The target is a toxin-antitoxin system YwqK family antitoxin from Fusobacterium hwasookii.

Target sequence: MYYPSGKLQSVANFKHGVLDGLQKDYTEDGKLLRELPFKYNQVNGLAKFYNEQTGKLEYETVYVDNMREGLSKKYYPSGKLLSEVIFKKDKEEGILKAYYESGKPQGEIPYKNGLIHGTVKRYDETGKVVEQVTYKDGKEVK

Starting minibinder sequence: MINLEEEMKNLLKKIIRKRPLSPSGSEEFDKEIKEIKEELKEELKKKNKMSDSLLDIFLLAFEGDIIDYIIFYRIKRKYEQ

Backbone model:
Amino acid sequence: MYYPSGKLQSVANFKHGVLDGLQKDYTEDGKLLRELPFKYNQVNGLAKFYNEQTGKLEYETVYVDNMREGLSKKYYPSGKLLSEVIFKKDKEEGILKAYYESGKPQGEIPYKNGLIHGTVKRYDETGKVVEQVTYKDGKEVK
Amino acid sequence: MINLEEEMKNLLKKIIRKRPLSPSGSEEFDKEIKEIKEELKEELKKKNKMSDSLLDIFLLAFEGDIIDYIIFYRIKRKYEQ
Repeated sequence: MYYPSGKLQSVANFKHGVLDGLQKDYTEDGKLLRELPFKYNQVNGLAKFYNEQTGKLEYETVYVDNMREGLSKKYYPSGKLLSEVIFKKDKEEGILKAYYESGKPQGEIPYKNGLIHGTVKRYDETGKVVEQVTYKDGKEVK
Repeated sequence: MINLEEEMKNLLKKIIRKRPLSPSGSEEFDKEIKEIKEELKEELKKKNKMSDSLLDIFLLAFEGDIIDYIIFYRIKRKYEQ
């Protein structure tokens, strides 16, 4: 698939008439934007998303049959880890951890079956908890 | 009634349905995500008493859902045409 300028926009792989293999999408000036692994028209494997300004990995997540399953990570433009969370069948499970670019904790969001469940915490850059709110099944507890 | 995650997903769907399609491989894709996040933030502030910093953490967590929805919506439409 091509941009109106005639420049390459995306490359997809097909087997027996279905998407099978790696799909790559590009900026108009030729930088890789993302890689989507397909099997039988479904995203299956590690999907990667790149920052169009720096060319560095910005987001990666594992898919099984079009559903997020496993570790998902987001990165700062510098390449430092910004956040991580585990998915199970497209639903967050466990604690989403977010970080300052320094690597210090920025926040924690506890999930159960895709709903915030537990105490959400926000930290300042010195490591002090400066805000916290408790949720049960996605609703704030007061 | 509606939990925060369901509310955010409903708002996301509403916001995306109003927006014109762009190619997934364009510079405008990152701009669209940024604009969708800002619109979502403003709608959530109207409905919830949250600090901006707490809301930013929730939006950071939700960005994966935004990307996922846009990718599958626009990829599906691209290959169905």

All structures and binding effects described here were computed, not measured.

## Candidate 1

Phe58Met and Phe72Tyr, both in the binder's third helix, made predicted binding weaker. Phe58 had rested against the target's Ile109, Ile116, Val120 and Tyr135, and Phe72 against its Val43, Tyr63 and Asn66. The candidate could not be placed reliably, leaving the cause unclear. The starting sequence remained the working design.

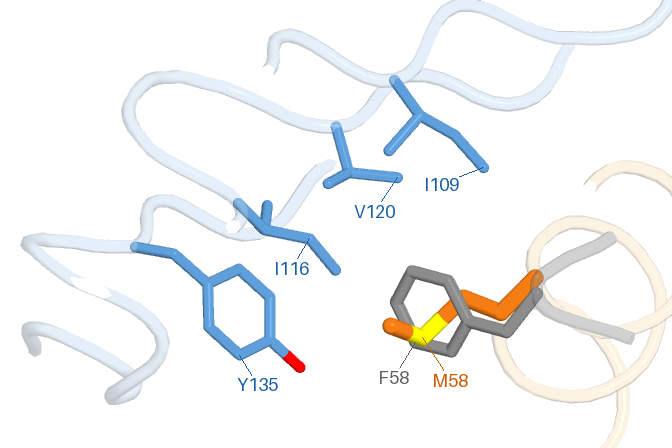
Phe58Met beside target Ile109, Ile116, Val120 and Tyr135, with the old side chain gray, the new one orange and target residues blue. Each close-up shows one of several predicted models, with close polar atoms joined by dashes; the description keeps to bonds found in a majority of the models.

## Candidate 2

With Asp68Ser and Lys78Ile in helix 3, the binder was predicted to bind more tightly. Ser68 kept the hydrogen bond to target Tyr63 while removing a negative charge near target Asp90, plausibly easing repulsion. Ile78 still touched target Met1 but gave up lysine's hydrogen bond to target Ser10. Both swaps were carried forward.

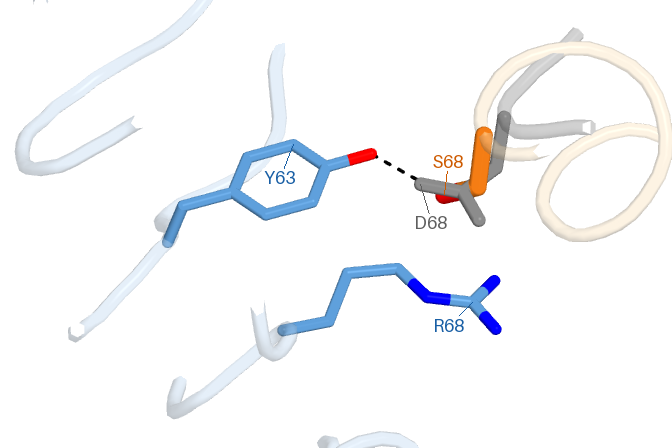
Asp68Ser with target Tyr63 and Arg68.

## Candidate 3

Incorporating the loop swaps Ser26Tyr and Ser51Lys left predicted affinity about the same. Ser26 had only grazed the target, whereas tyrosine lay against its Gln9, Ser10 and Asp25. Lys51 traded a hydrogen bond to target Glu131 for packing. Gains and losses may have cancelled, and neither swap was kept.

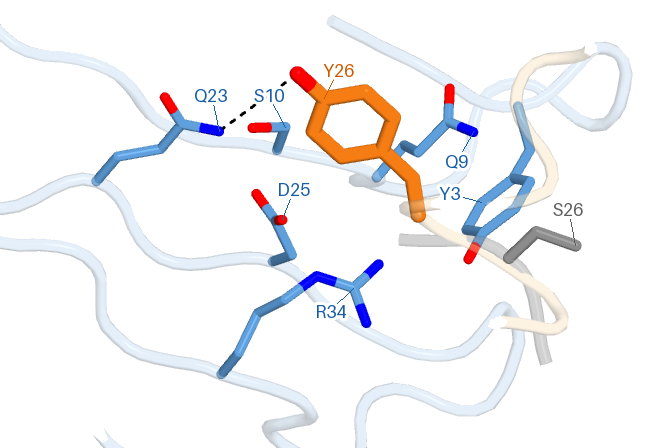
Ser26Tyr with target Gln9, Ser10, Asp25 and Arg34.

## Candidate 4

Ser26Val in the loop and Arg74Gln in helix 3 made computed binding much stronger. Valine settled against target Gln9, Asp25 and Leu33. Arg74 had lacked a steady partner, but glutamine hydrogen-bonded to target Arg34, suggesting that a neutral acceptor suited this positive neighbor better. Both swaps joined the working design.

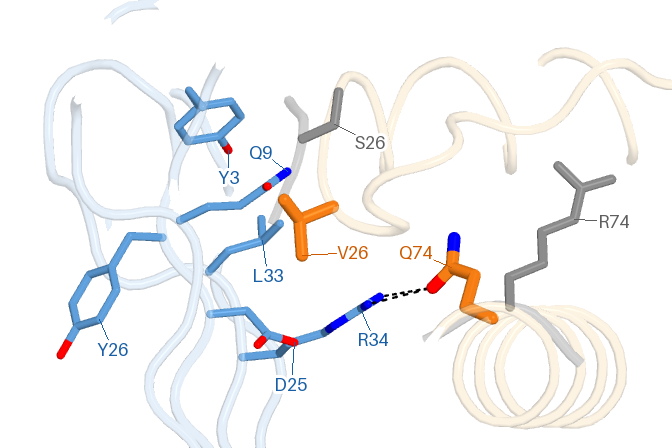
Ser26Val and Arg74Gln with target Gln9, Asp25, Leu33 and Arg34.

## Candidate 5

Carrying Ser24Ala in the loop and Leu54Asn and Leu60Thr in helix 3, the binder was predicted to bind far more loosely. Ser24 had hydrogen-bonded to target Gln9, while the leucines had covered target Val133 and Leu82, respectively. No dependable pose emerged. Making two hydrophobic contacts polar may have been costly, and all three swaps were dropped.

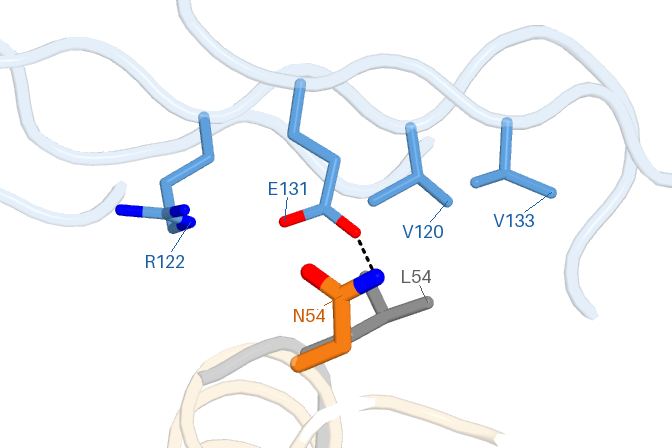
Leu54Asn with target Val120, Arg122, Glu131 and Val133.

## Candidate 6

Introducing Val26Ala, Phe58Leu and Leu60Met scarcely altered predicted affinity. Ala26 and Leu58 only brushed surfaces their predecessors had packed against, while Met60 reached target Ser83 as well as Leu82. This tolerance hinted that Gln74 had mattered more than Val26 in candidate 4, although neither was tested alone. The working design stayed unchanged.

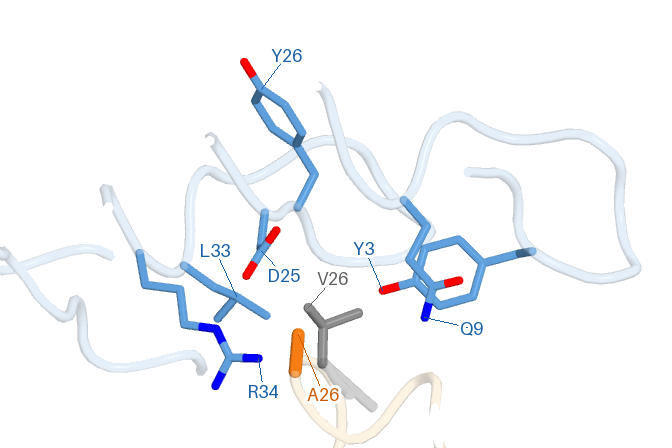
Val26Ala with target Gln9, Asp25, Leu33 and Arg34.

## Candidate 7

Asp30Asn in helix 2 and Ile71Leu in helix 3 strengthened predicted binding. Asp30 had sat near the target's negative Glu52 and Glu58. Neutral asparagine hydrogen-bonded to Glu52 and the backbone of target Tyr50. Leu71 kept isoleucine's partners, target Arg34, Leu36 and Phe49, so relief of repulsion seemed the likelier explanation. Both swaps were kept.

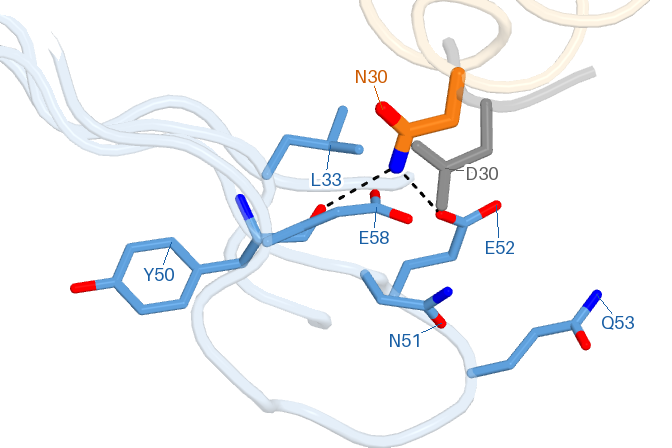
Asp30Asn with target Tyr50, Glu52 and Glu58.

## Candidate 8

With Asp65Glu and Gln74Glu in helix 3, the binder was expected to bind much like the working design. Glu65 preserved the salt bridge to target Arg68 and no longer lay near target Glu92. Glu74 turned the hydrogen bond with target Arg34 into a salt bridge. These apparently favorable contacts did not explain the flat result, and neither swap was retained.

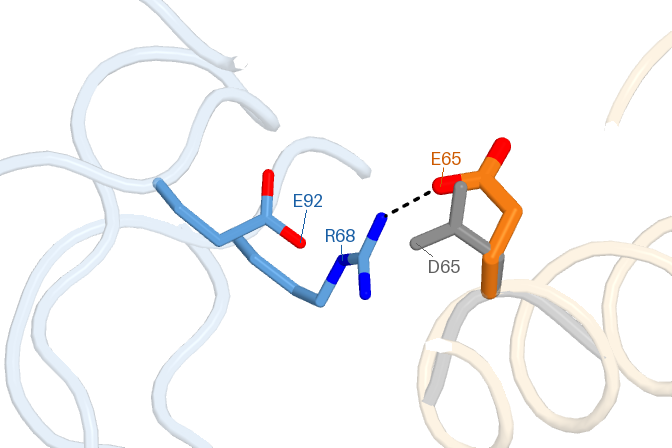
Asp65Glu with target Arg68 and Glu92.

## Candidate 9

Incorporating Ser68Lys and Leu71Met in helix 3 had little effect on modelled affinity. Lysine lost the hydrogen bond to target Tyr63 and formed a salt bridge with target Asp90, but also approached the target's positive Arg68. Methionine kept target Leu36 and Phe49 while exchanging Arg34 for Tyr63. The trades appeared to balance, and the working design stood.

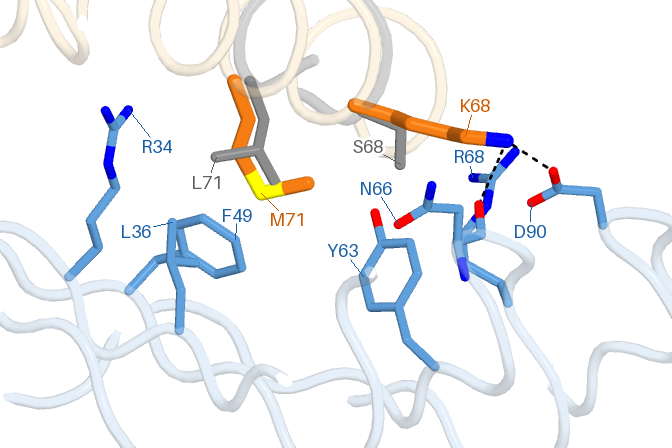
Leu71Met and Ser68Lys with target Leu36, Phe49, Tyr63, Arg68 and Asp90.

## Candidate 10

Leu4Gly in helix 1 and Leu54Ala in helix 3 made predicted binding weaker. Position 4 lost its backbone hydrogen bond to target Gly138, though binder Glu5 formed one instead. Ala54 hardly reached target Glu131, which leucine had packed against. Lost packing or glycine's flexibility could have been responsible. Both swaps were discarded.

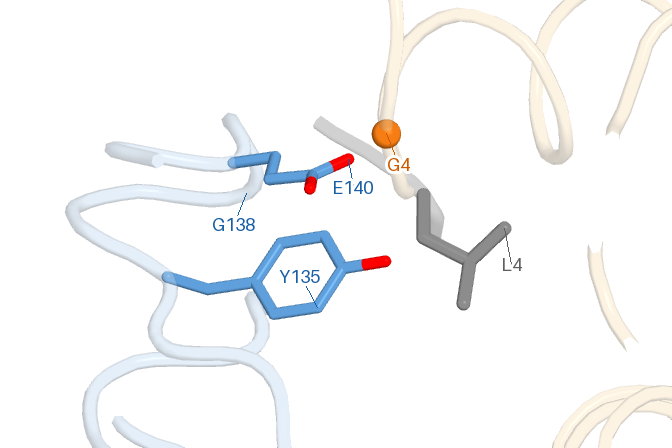
Leu4Gly with target Tyr135, Gly138 and Glu140, the old binder overlaid on the new pose.

## Candidate 11

With Phe58Ser and Leu71Phe in helix 3, the binder was predicted to bind much more loosely. Serine gave up nearly all contact with the hydrophobic patch around target Ile109, a plausible cause. Phe71 kept target Leu36 and Phe49 and exchanged Arg34 for Val43, so it may also have contributed. Neither swap was adopted.

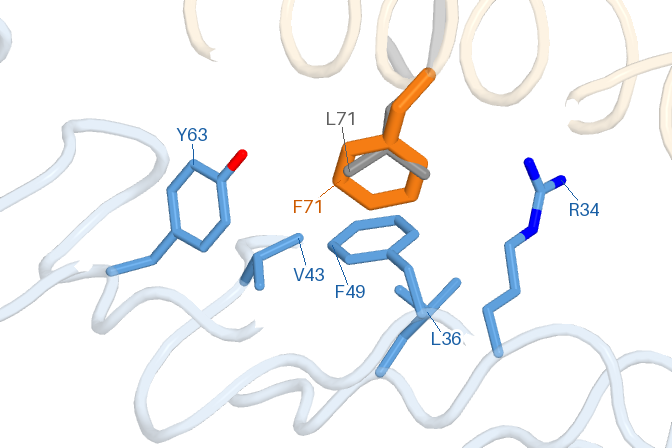
Leu71Phe with target Arg34, Leu36, Val43 and Phe49.

## Candidate 12

Incorporating Asn3Ser, Ile16Val and Ile57Leu boosted predicted affinity. Ser3, in the opening loop, touched target Gly138 as asparagine had, and position 16 in helix 1 had no lasting target contact either way. In helix 3, Leu57 added target Gly107 to its contacts with Ile109 and Arg122, while binder Leu60 gained target Ala98. A better fit there may have helped. All three swaps entered the working design.

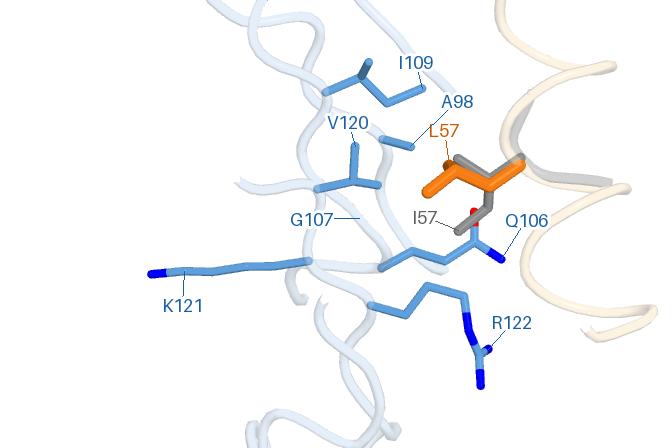
Ile57Leu with target Ala98, Gly107, Ile109 and Arg122.

## Candidate 13

Leu54Phe and Gly64Ala in helix 3 made computed binding essentially no different. Phenylalanine extended beyond target Glu131 and Val133 to Val120, Arg122 and Gln132. Alanine added packing against target Tyr59 and Phe87. The extra bulk seemed tolerated without being useful, and neither swap was kept.

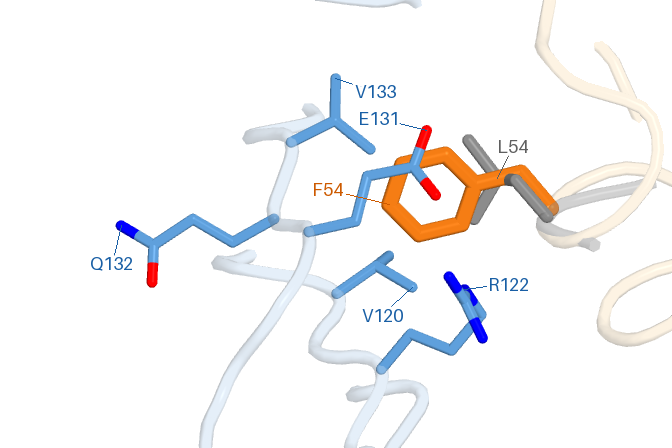
Leu54Phe with target Val120, Arg122, Glu131, Gln132 and Val133.

## Candidate 14

Bearing Ser53Arg and Ile67Val in helix 3, the binder was predicted to bind about as well as before. Arg53 still lay against target Arg122, despite their like charges. The shorter Val67 retained contact with target Phe49 and Tyr59. The working design was unchanged.

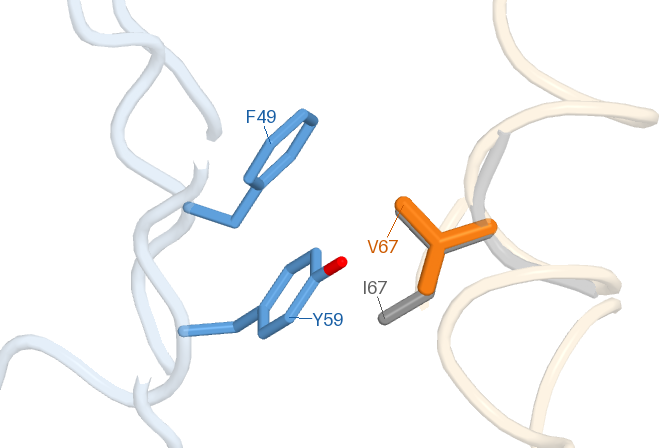
Ile67Val with target Phe49 and Tyr59.

## Candidate 15

Introducing Ser53Glu and Leu57Phe in helix 3 did not appreciably alter predicted affinity. Glu53 touched target Arg122 without forming a salt bridge, and with both charges now tried, this position seemed permissive. Phe57 additionally reached target Ala98, Glu108 and Val120, but binder Leu60 lost Ala98. Both swaps were set aside.

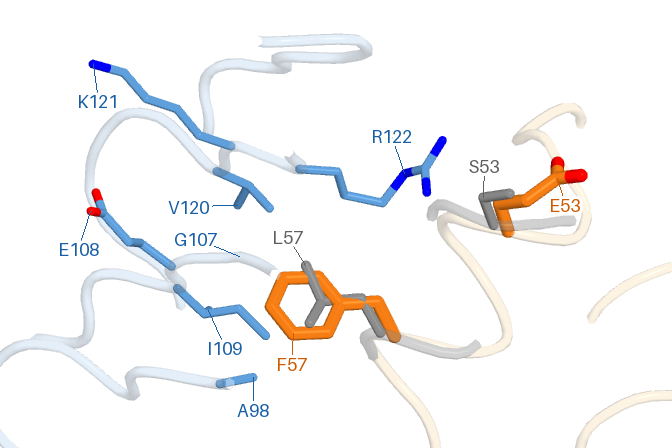
Leu57Phe and Ser53Glu with target Ala98, Ile109, Val120 and Arg122.

## Candidate 16

Leu4Tyr in helix 1 and Asn30Leu in helix 2 weakened predicted binding. Tyr4 kept the backbone bond to target Gly138 and gained contact with target Ile116. Leu30 lay against target Glu58 but could not replace asparagine's hydrogen bonds to target Tyr50 and Glu52, the likelier source of the loss. Neither swap was kept.

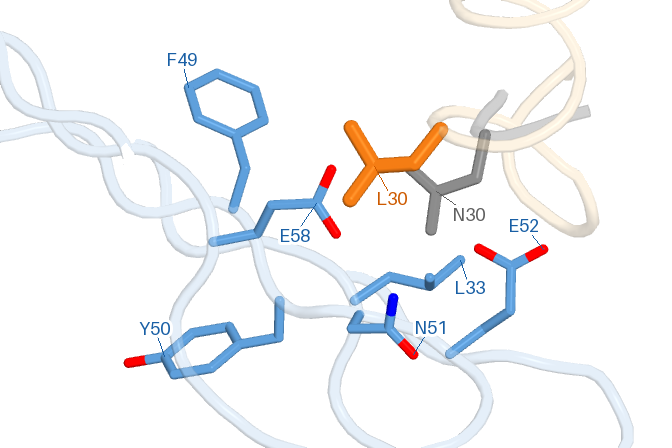
Asn30Leu with target Tyr50, Glu52 and Glu58.

## What the predictions favored

Candidate 12 was the best overall, with a confidently modelled interface and much stronger predicted binding than the start. It carried Asn3Ser, Ile16Val, Ser26Val, Asp30Asn, Ile57Leu, Asp68Ser, Ile71Leu, Arg74Gln and Lys78Ile.

Final sequence: MISLEEEMKNLLKKIVRKRPLSPSGVEEFNKEIKEIKEELKEELKKKNKMSDSLLDLFLLAFEGDIISYILFYQIKRIYEQ

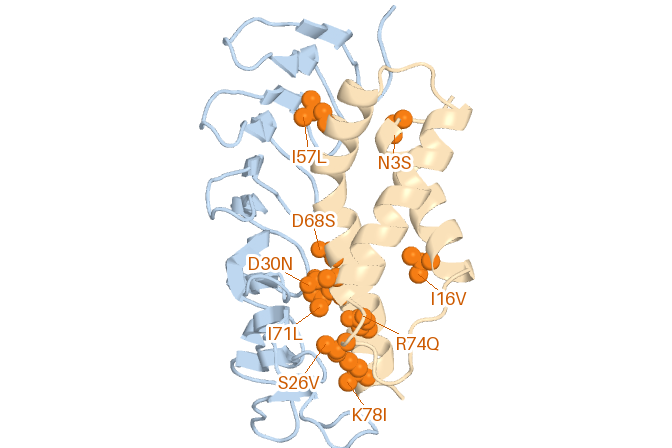
The final complex, with the target pale blue, the binder pale orange and side chains differing from the start as orange spheres.

Because swaps always came in groups, individual preferences remained inferences. The predictions favored hydrophobic side chains along binder helix 3: leucine or phenylalanine at 54, 57 and 58, facing the target surface around Ile109, Val120 and Val133, and leucine or methionine at 60 and 71, facing target Leu82 and Phe49, respectively. Binder Phe72 and the salt bridges from Glu63 and Asp65 to target Lys74 and Arg68 were also retained.

At polar sites, the predictions favored asparagine at binder position 30 beside target Glu52, serine at 68 beside target Tyr63, and glutamine or glutamate at 74 beside target Arg34. Enlarging existing contacts generally brought no predicted gain. The features to avoid were acids at 30 and 68, arginine at 74, leucine at 30, glycine at 4, and small or polar replacements at 54, 58 and 60.